# A nanobody against a phosphoesterase: reading a mixed, loop-rich site

The target is a phosphoesterase, possibly a single domain of it. The site poses a mixed chemical problem. Lysines and arginines sit close to acidic residues, histidines and a tryptophan offer flat surfaces, and loops expose backbone groups that can hydrogen-bond. A binder must match charge with charge, satisfy polar groups and still bury some apolar surface.

The binder is a nanobody, which reaches the target mainly through its loops CDR1, CDR2 and CDR3. Structures and outcomes here are all computed; no experiment has tested them. Each design is compared with the reference, the best design so far, and residues are numbered sequentially along each chain shown.

Target sequence: MTRILVISDTHVREFRELPEGIQQAAREAEWVVHCGDFISLGVLDELRRLTPHFVGVFGNADPSTVRQQLSHQVTFELEGRKIAVIHPHWGGHPDGLEKELALRFPDADVILFGHTHEPCNLKLKGTLLLNPGQGYASFMVPASMAILTVGRSEVSGELLTLTA

Starting nanobody, the first reference: QVQLVESGGGVVQAGGSLRLSCAASGSGFRLIIMAWYRQAPGNVRRLVAAISVERGRANYEDSVRGRFTISRDNAENTVSLQMNSLKPEDTAIYYCNVDYRDYDLGQESYSWGQGTQVTVSS

## CDR2 beside Lys82 and Asp107

How would p.Glu54Arg and p.Arg55His, made together in CDR2, change the interaction with the target? They are predicted to weaken it greatly, so the reference stays. In the reference, the binder's Glu54 forms a salt bridge with the target's Lys82, while Arg55 packs on the target's Asp107. Arg54 makes no steady contact; His55 still packs on Asp107. A likely reason is that position 54 now places a positive charge where Lys82 is already positive.

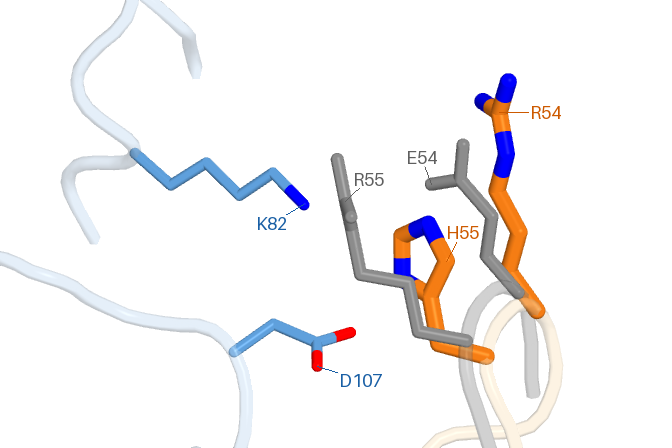
Close-up of p.Glu54Arg and p.Arg55His, with the old side chains gray, the new ones orange, and the target's Lys82 and Asp107 blue. In every panel, a dashed line is a polar contact in that particular model; the discussion ignores those that don't recur across predictions.

## CDR3 along the target's Leu70 to Gln73, with CDR2 alongside

Verdict on p.Leu105Thr, in CDR3? Beneficial, by prediction, and plainly so: this design becomes the reference. Neither the old leucine nor the new threonine steadily touches the target, so the contacts do not explain the gain.

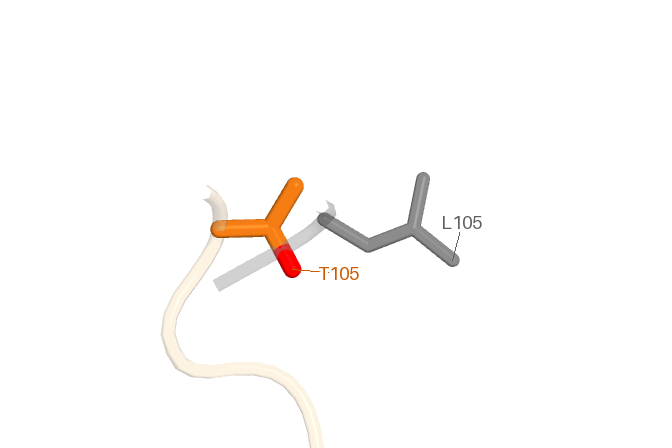
Close-up of p.Leu105Thr, where no target residue is close enough to be drawn.

Predict the outcome of p.Arg57Val in CDR2 with p.Ser109Asn in CDR3 on complex formation with the target. Complex formation is predicted to be strongly disfavoured, and the reference is kept. Arg57 packs on the target's Pro106 and forms a salt bridge with its Asp107; Val57 keeps only the packing. Asn109 just grazes the target's His72, where Ser109 had no steady contact. The salt bridge between the binder's Glu54 and Lys82 also disappears. Valine's lack of charge or any polar group probably contributes, though the pair cannot be separated.

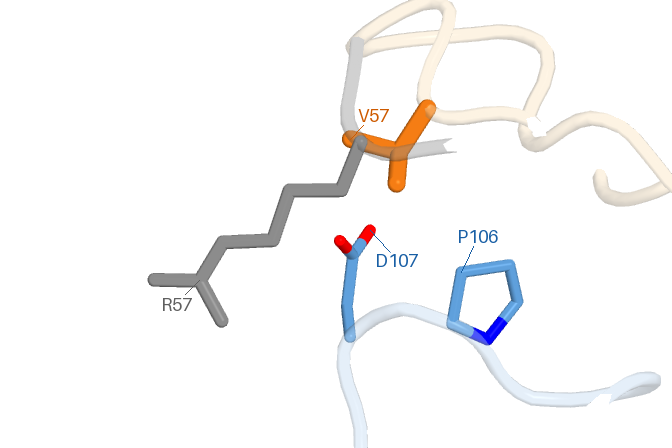
Close-up of p.Arg57Val with the target's Pro106 and Asp107.

Would you kindly tell me whether the p.Gln107Ser and p.Ser109Gly variant, changed twice in CDR3, is a gain or a loss for binding, in your view? Seemingly a loss, according to the model, and the reference stands. The side chain of Gln107 hydrogen-bonds to the backbone of the target's Leu70, whereas Ser107 only brushes Ser71. Position 109 has no steady contact before or after. The binder's Arg57 also loses its salt bridge with Asp107. Serine is shorter than glutamine, which may be why the Leu70 contact goes.

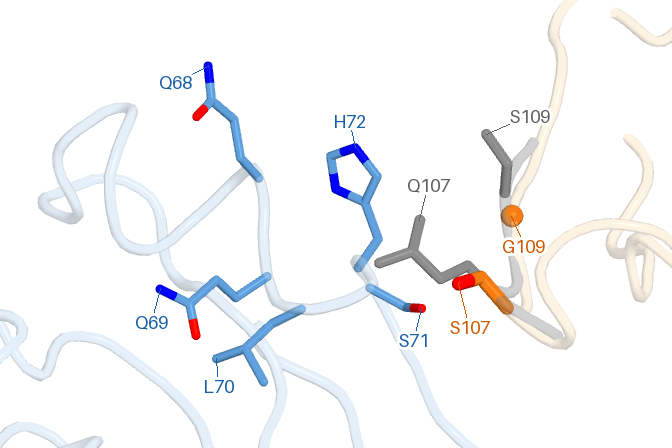
Close-up of p.Gln107Ser and p.Ser109Gly with the target's Gln68, Gln69, Leu70, Ser71 and His72.

How would p.Asp99Ala and p.Gln107Leu, both in CDR3, change the interaction with the target? Together they are predicted to strengthen it, and this design becomes the reference. Asp99 gives up a hydrogen bond to the target's Gln73 and a salt bridge with its Arg104; Ala99 merely skims both. Leu107 trades the hydrogen bond to Leu70's backbone for packing on Leu70. Elsewhere, the binder's Arg46 gains a salt bridge with the target's Glu100. Apolar leucine plausibly suits Leu70, but the share owed to each substitution is unknown.

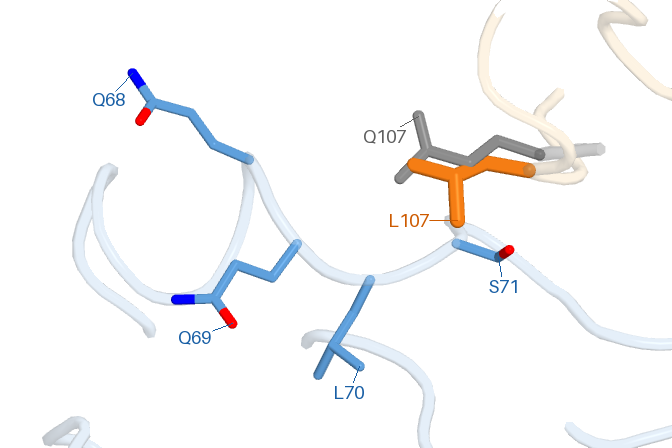
Close-up of p.Gln107Leu with the target's Gln68, Gln69, Leu70 and Ser71.

## Charged positions in CDR2 and CDR3

Verdict on p.Glu54Ile in CDR2 with p.Glu108Ile in CDR3? Detrimental, and heavily so, in the prediction; the reference remains. Glu54 pairs with Lys82. Glu108 hydrogen-bonds through its side chain to the target's Gln73 and Thr75, and through its backbone to Ser71 and His72. The model cannot place the variant reliably, so its new contacts are unknown. Isoleucine's side chain can neither form a salt bridge nor hydrogen-bond, a probable cost at both positions.

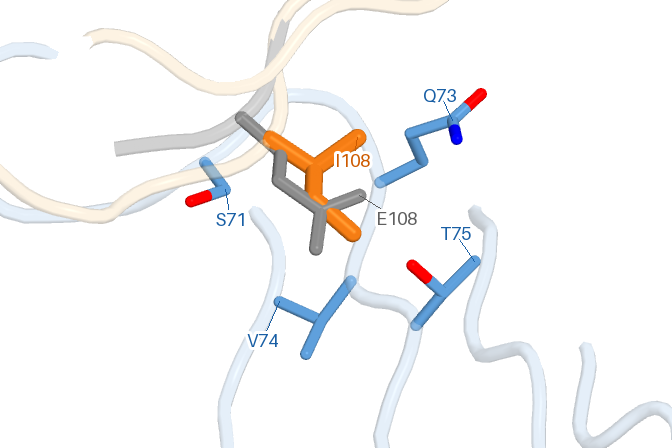
Close-up of p.Glu108Ile, laid onto the earlier design's pose, with the target's Ser71, Gln73, Val74 and Thr75.

Predict the outcome of p.Arg55Lys in CDR2 with p.Ala99Glu in CDR3 on complex formation with the target. Complex formation is predicted to be strongly disfavoured, leaving the reference in place. Arg55 packs on Asp107; Lys55 loses that contact and sits near the like-charged Lys82. Glu99 packs on Gln73, which Ala99 only grazed. Meanwhile the binder's Glu108 loses its packing on Val74 and its hydrogen bond to Thr75's backbone. These losses may outweigh the new packing, but neither substitution can be singled out.

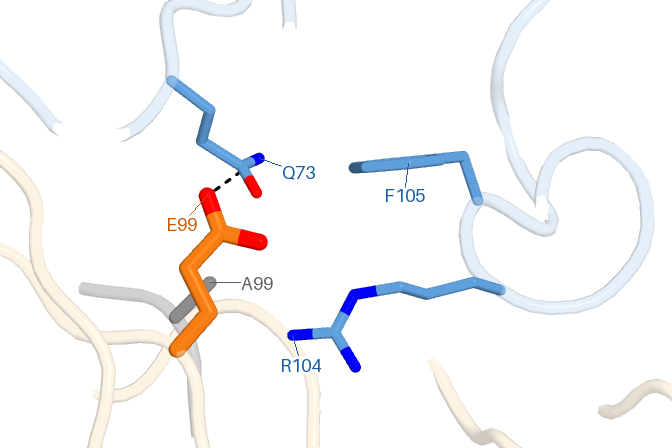
Close-up of p.Ala99Glu with the target's Gln73, Arg104 and Phe105.

## The end of CDR3 near His72 and Trp90

Would you kindly tell me whether the p.Ser109Lys and p.Tyr110Phe variant, altered at neighbouring CDR3 positions, is a gain or a loss for binding, in your view? Seemingly a gain, by prediction, and it becomes the reference. Ser109 hydrogen-bonds to His72, while Lys109 only grazes it. Tyr110 packs on His72 and hydrogen-bonds to the target's His89. Phe110 gives up the His89 bond but packs on His72, Gln73, Ile86, Trp90 and Arg104. An apolar aromatic ring plausibly suits this mixed patch, though the two changes arrive together.

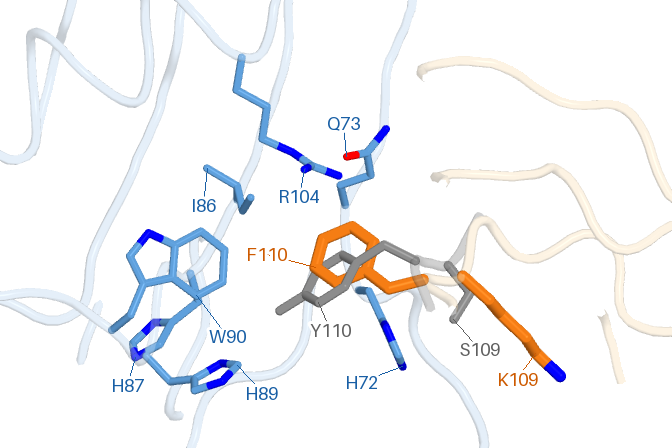
Close-up of p.Tyr110Phe and p.Ser109Lys with target residues including His72, Gln73, Ile86, His89, Trp90 and Arg104.

How would p.Ser52Leu in CDR2 and p.Phe110Leu in CDR3 change the interaction with the target? They are predicted to weaken it greatly, and the reference stays. Ser52 hydrogen-bonds to Asp107, and Phe110 covers the patch around His72 and Trp90. The variant's placement is too uncertain to read new contacts. Leucine offers no side-chain hydrogen bond at 52 and no aromatic ring at 110, so either change could be costly.

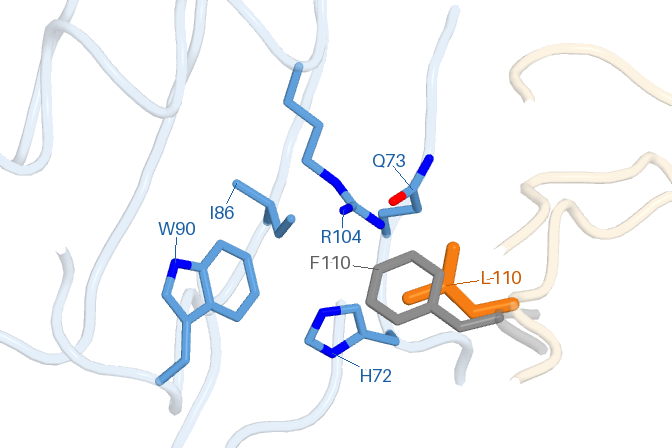
Close-up of p.Phe110Leu with the target's His72, Gln73, Ile86, Trp90 and Arg104.

Verdict on p.Leu107Ala with p.Phe110Ser, both in CDR3? Detrimental, the model predicts, and the reference holds. Leu107 packs on the target's Gln69 and Leu70, but Ala107 only brushes Ser71. Phe110's broad packing shrinks to light touches on His72 and Arg104 from Ser110. Both new side chains are smaller, so lost packing is the likely reason.

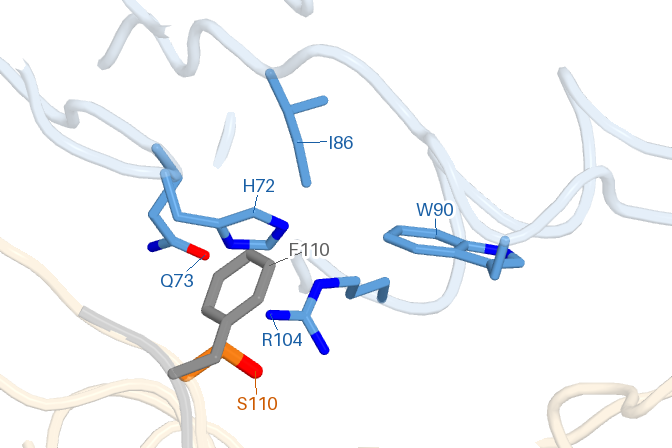
Close-up of p.Phe110Ser with the target's His72, Gln73, Ile86, Trp90 and Arg104.

## CDR2 around Leu103, Pro106 and Asp107

Predict the outcome of p.Ser52Trp in CDR2 with p.Asn97Trp in CDR3 on complex formation with the target. Complex formation is predicted to be strongly disfavoured, and the reference is unchanged. Ser52 hydrogen-bonds to Asp107, and Asn97 to Arg104. With two tryptophans, the modelled pose is unreliable, so no replacement contacts can be named. Tryptophan is far larger than either original residue and may simply not fit.

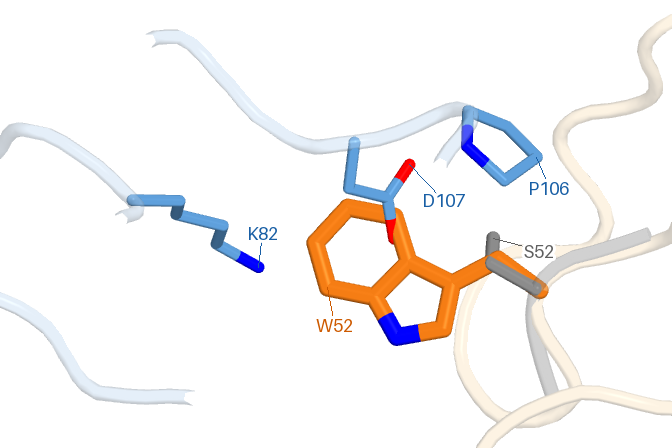
Close-up of p.Ser52Trp, laid onto the earlier design's pose, with the target's Lys82, Pro106 and Asp107.

Would you kindly tell me whether the p.Asn59Val and p.Leu107Trp variant, changed in CDR2 and CDR3, is a gain or a loss for binding, in your view? Seemingly a large loss, as predicted, so the reference stays. Asn59's side chain hydrogen-bonds to the backbone of the target's Ala102 and Leu103; Val59 retains only packing on Leu103. Trp107 actually touches more of the target, from Gln68 to Ser71. Valine's inability to replace the hydrogen bonds is a plausible cause, but the tryptophan may also contribute.

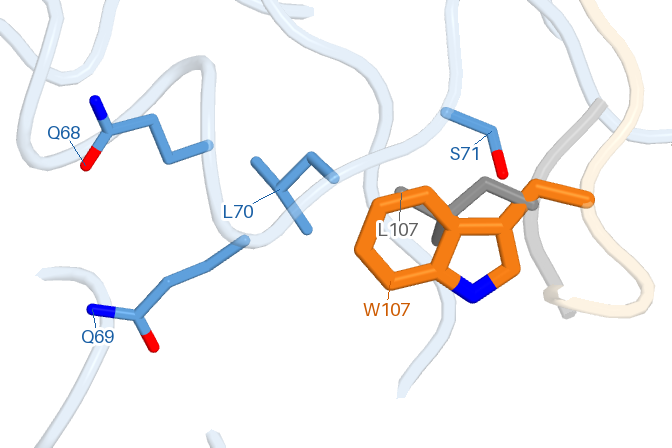
Close-up of p.Leu107Trp with the target's Gln68, Gln69, Leu70 and Ser71.

How would p.Arg57Ser, alone in CDR2, change the interaction with the target? It likely wouldn't change it, by prediction, and the reference is retained. Arg57 now packs on Pro106 and hydrogen-bonds to its backbone; Ser57 hydrogen-bonds to Asp107 instead. One polar contact seems to stand in for another.

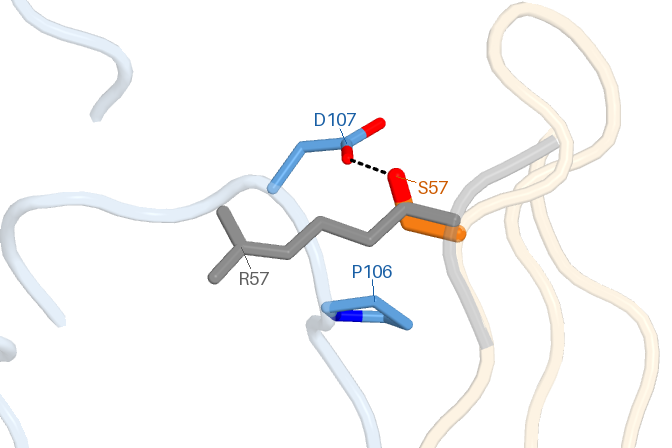
Close-up of p.Arg57Ser with the target's Pro106 and Asp107.

## All three loops, from Thr75 to Leu103

Verdict on p.Ile32Phe in CDR1 with p.Glu108Asp in CDR3? Detrimental, in the model's estimate; the reference stays. Ile32 only skims Gln73 and Thr75, and Phe32 has no steady contact. Asp108 keeps the backbone hydrogen bonds to Ser71 and His72 but loses every side-chain contact with Gln73, Val74 and Thr75. Aspartate has the same charge as glutamate but is shorter, so reach probably matters.

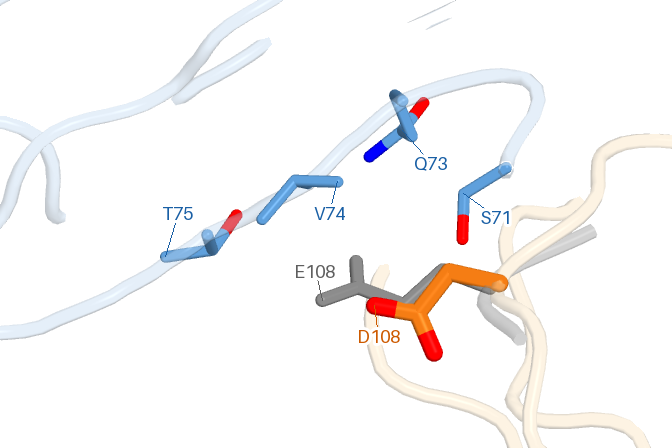
Close-up of p.Glu108Asp with the target's Ser71, Gln73, Val74 and Thr75.

Predict the outcome of p.Ile51Val and p.Asn59Trp, both in CDR2, on complex formation with the target. Complex formation is predicted to be strongly disfavoured, and the reference is kept. Ile51 only grazes Pro106, whereas Asn59 hydrogen-bonds to the backbone of Ala102 and Leu103. The variant has no dependable predicted pose. Tryptophan's bulk at 59 is a likelier problem than the small change at 51, though this is not isolated.

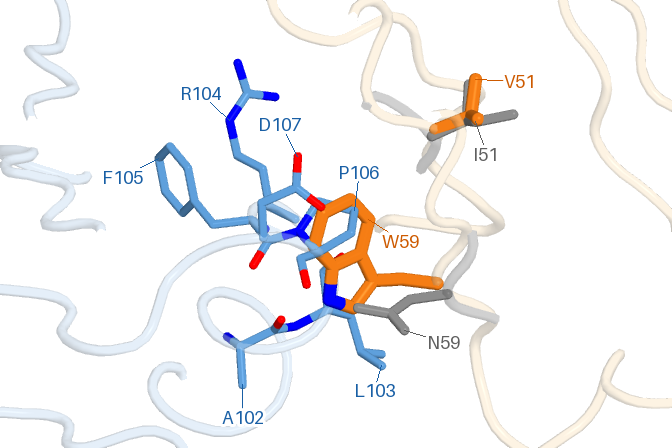
Close-up of p.Asn59Trp and p.Ile51Val, laid onto the earlier design's pose, with target residues including Ala102, Leu103, Pro106 and Asp107.

Would you kindly tell me whether the p.Glu108Met and p.Phe110Asp variant, changed twice in CDR3, is a gain or a loss for binding, in your view? Seemingly a loss, on the model's reckoning, and the reference stands. Met108 still packs on Gln73 and Val74 but loses the side-chain hydrogen bonds to Gln73 and Thr75. Asp110 only skims Gln73 and Arg104, where Phe110 packed widely. Lost polar contacts at 108 and lost aromatic surface at 110 could both contribute.

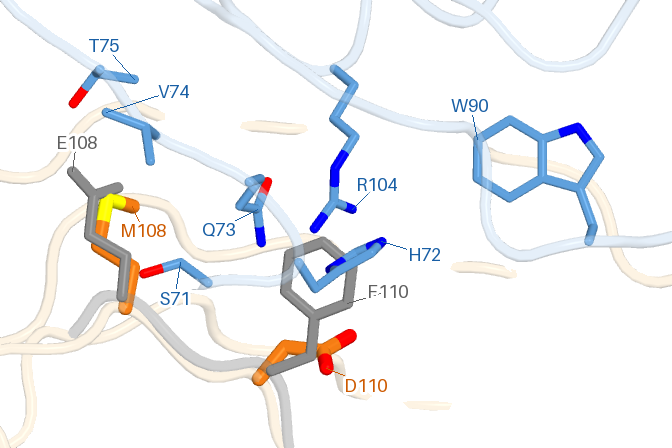
Close-up of p.Glu108Met and p.Phe110Asp with target residues including Ser71, His72, Gln73, Thr75, Trp90 and Arg104.

How would p.Glu54Asp in CDR2 and p.Asn97Leu in CDR3 change the interaction with the target? They are predicted to weaken it greatly, so the reference is not replaced. Glu54 pairs with Lys82, and Asn97 hydrogen-bonds to Arg104. The variant cannot be placed with confidence. Aspartate keeps the charge but is shorter, and leucine's side chain cannot hydrogen-bond; either could be responsible.

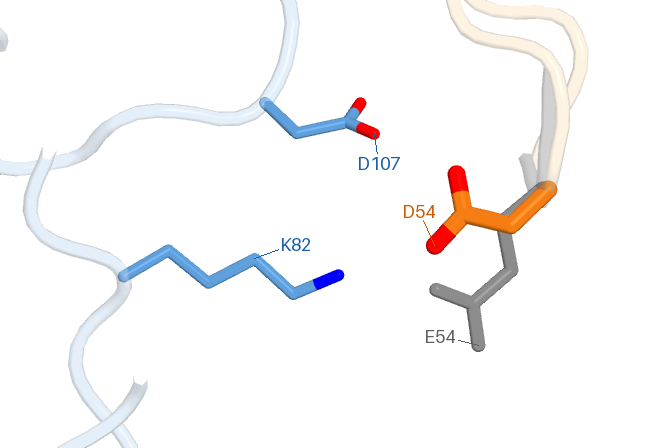
Close-up of p.Glu54Asp, laid onto the earlier design's pose, with the target's Lys82 and Asp107.

## The whole interface

The overall best is the design that introduced Lys109 and Phe110. It also carries Thr105, Ala99 and Leu107, and is predicted to be far better than the starting nanobody.

Final nanobody: QVQLVESGGGVVQAGGSLRLSCAASGSGFRLIIMAWYRQAPGNVRRLVAAISVERGRANYEDSVRGRFTISRDNAENTVSLQMNSLKPEDTAIYYCNVAYRDYDTGLEKFSWGQGTQVTVSS

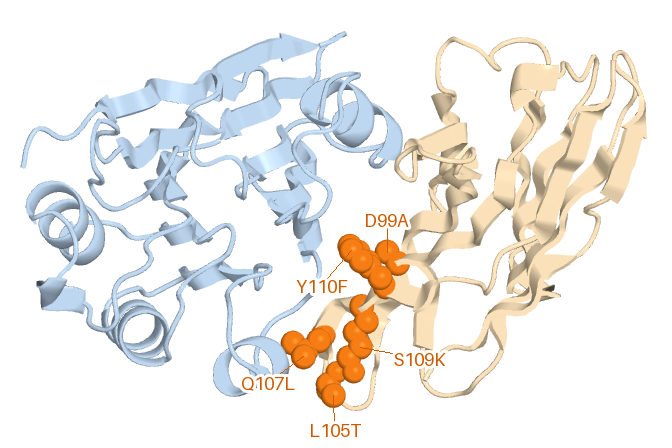
The whole final complex, with the target pale blue, the binder pale orange, and the side chains that differ from the start shown as orange spheres.

## What this target wants from a binder

The predictions favor a long acidic side chain at two binder positions. Glu54 faces Lys82, and Glu108 reaches Gln73 and Thr75; every replacement tried at either position loses, including the shorter aspartate, though always alongside another change. They also favor modest polar residues at Ser52, Asn59 and Asn97, which hydrogen-bond to Asp107, to the backbone of Ala102 and Leu103, and to Arg104. Bulky or apolar replacements there coincide with large predicted losses.

In CDR3, an apolar, mid-sized Leu107 suits Leu70, and an aromatic Phe110 suits the patch around His72 and Trp90. Smaller or non-aromatic choices at 110 lose, again in combination. At 55, arginine is the safer choice, since histidine and lysine both appear in losing designs. Position 57 is more forgiving: serine alone matches arginine, while valine appears in a poor design.

Two cautions remain. The gain from Thr105 has no explanation in the contacts, and those from Ala99 with Leu107 and from Lys109 with Phe110 belong to pairs. What the predictions advise avoiding is clearer: positive charge facing Lys82, lost side-chain hydrogen bonds, and tryptophan where a small polar residue already fits.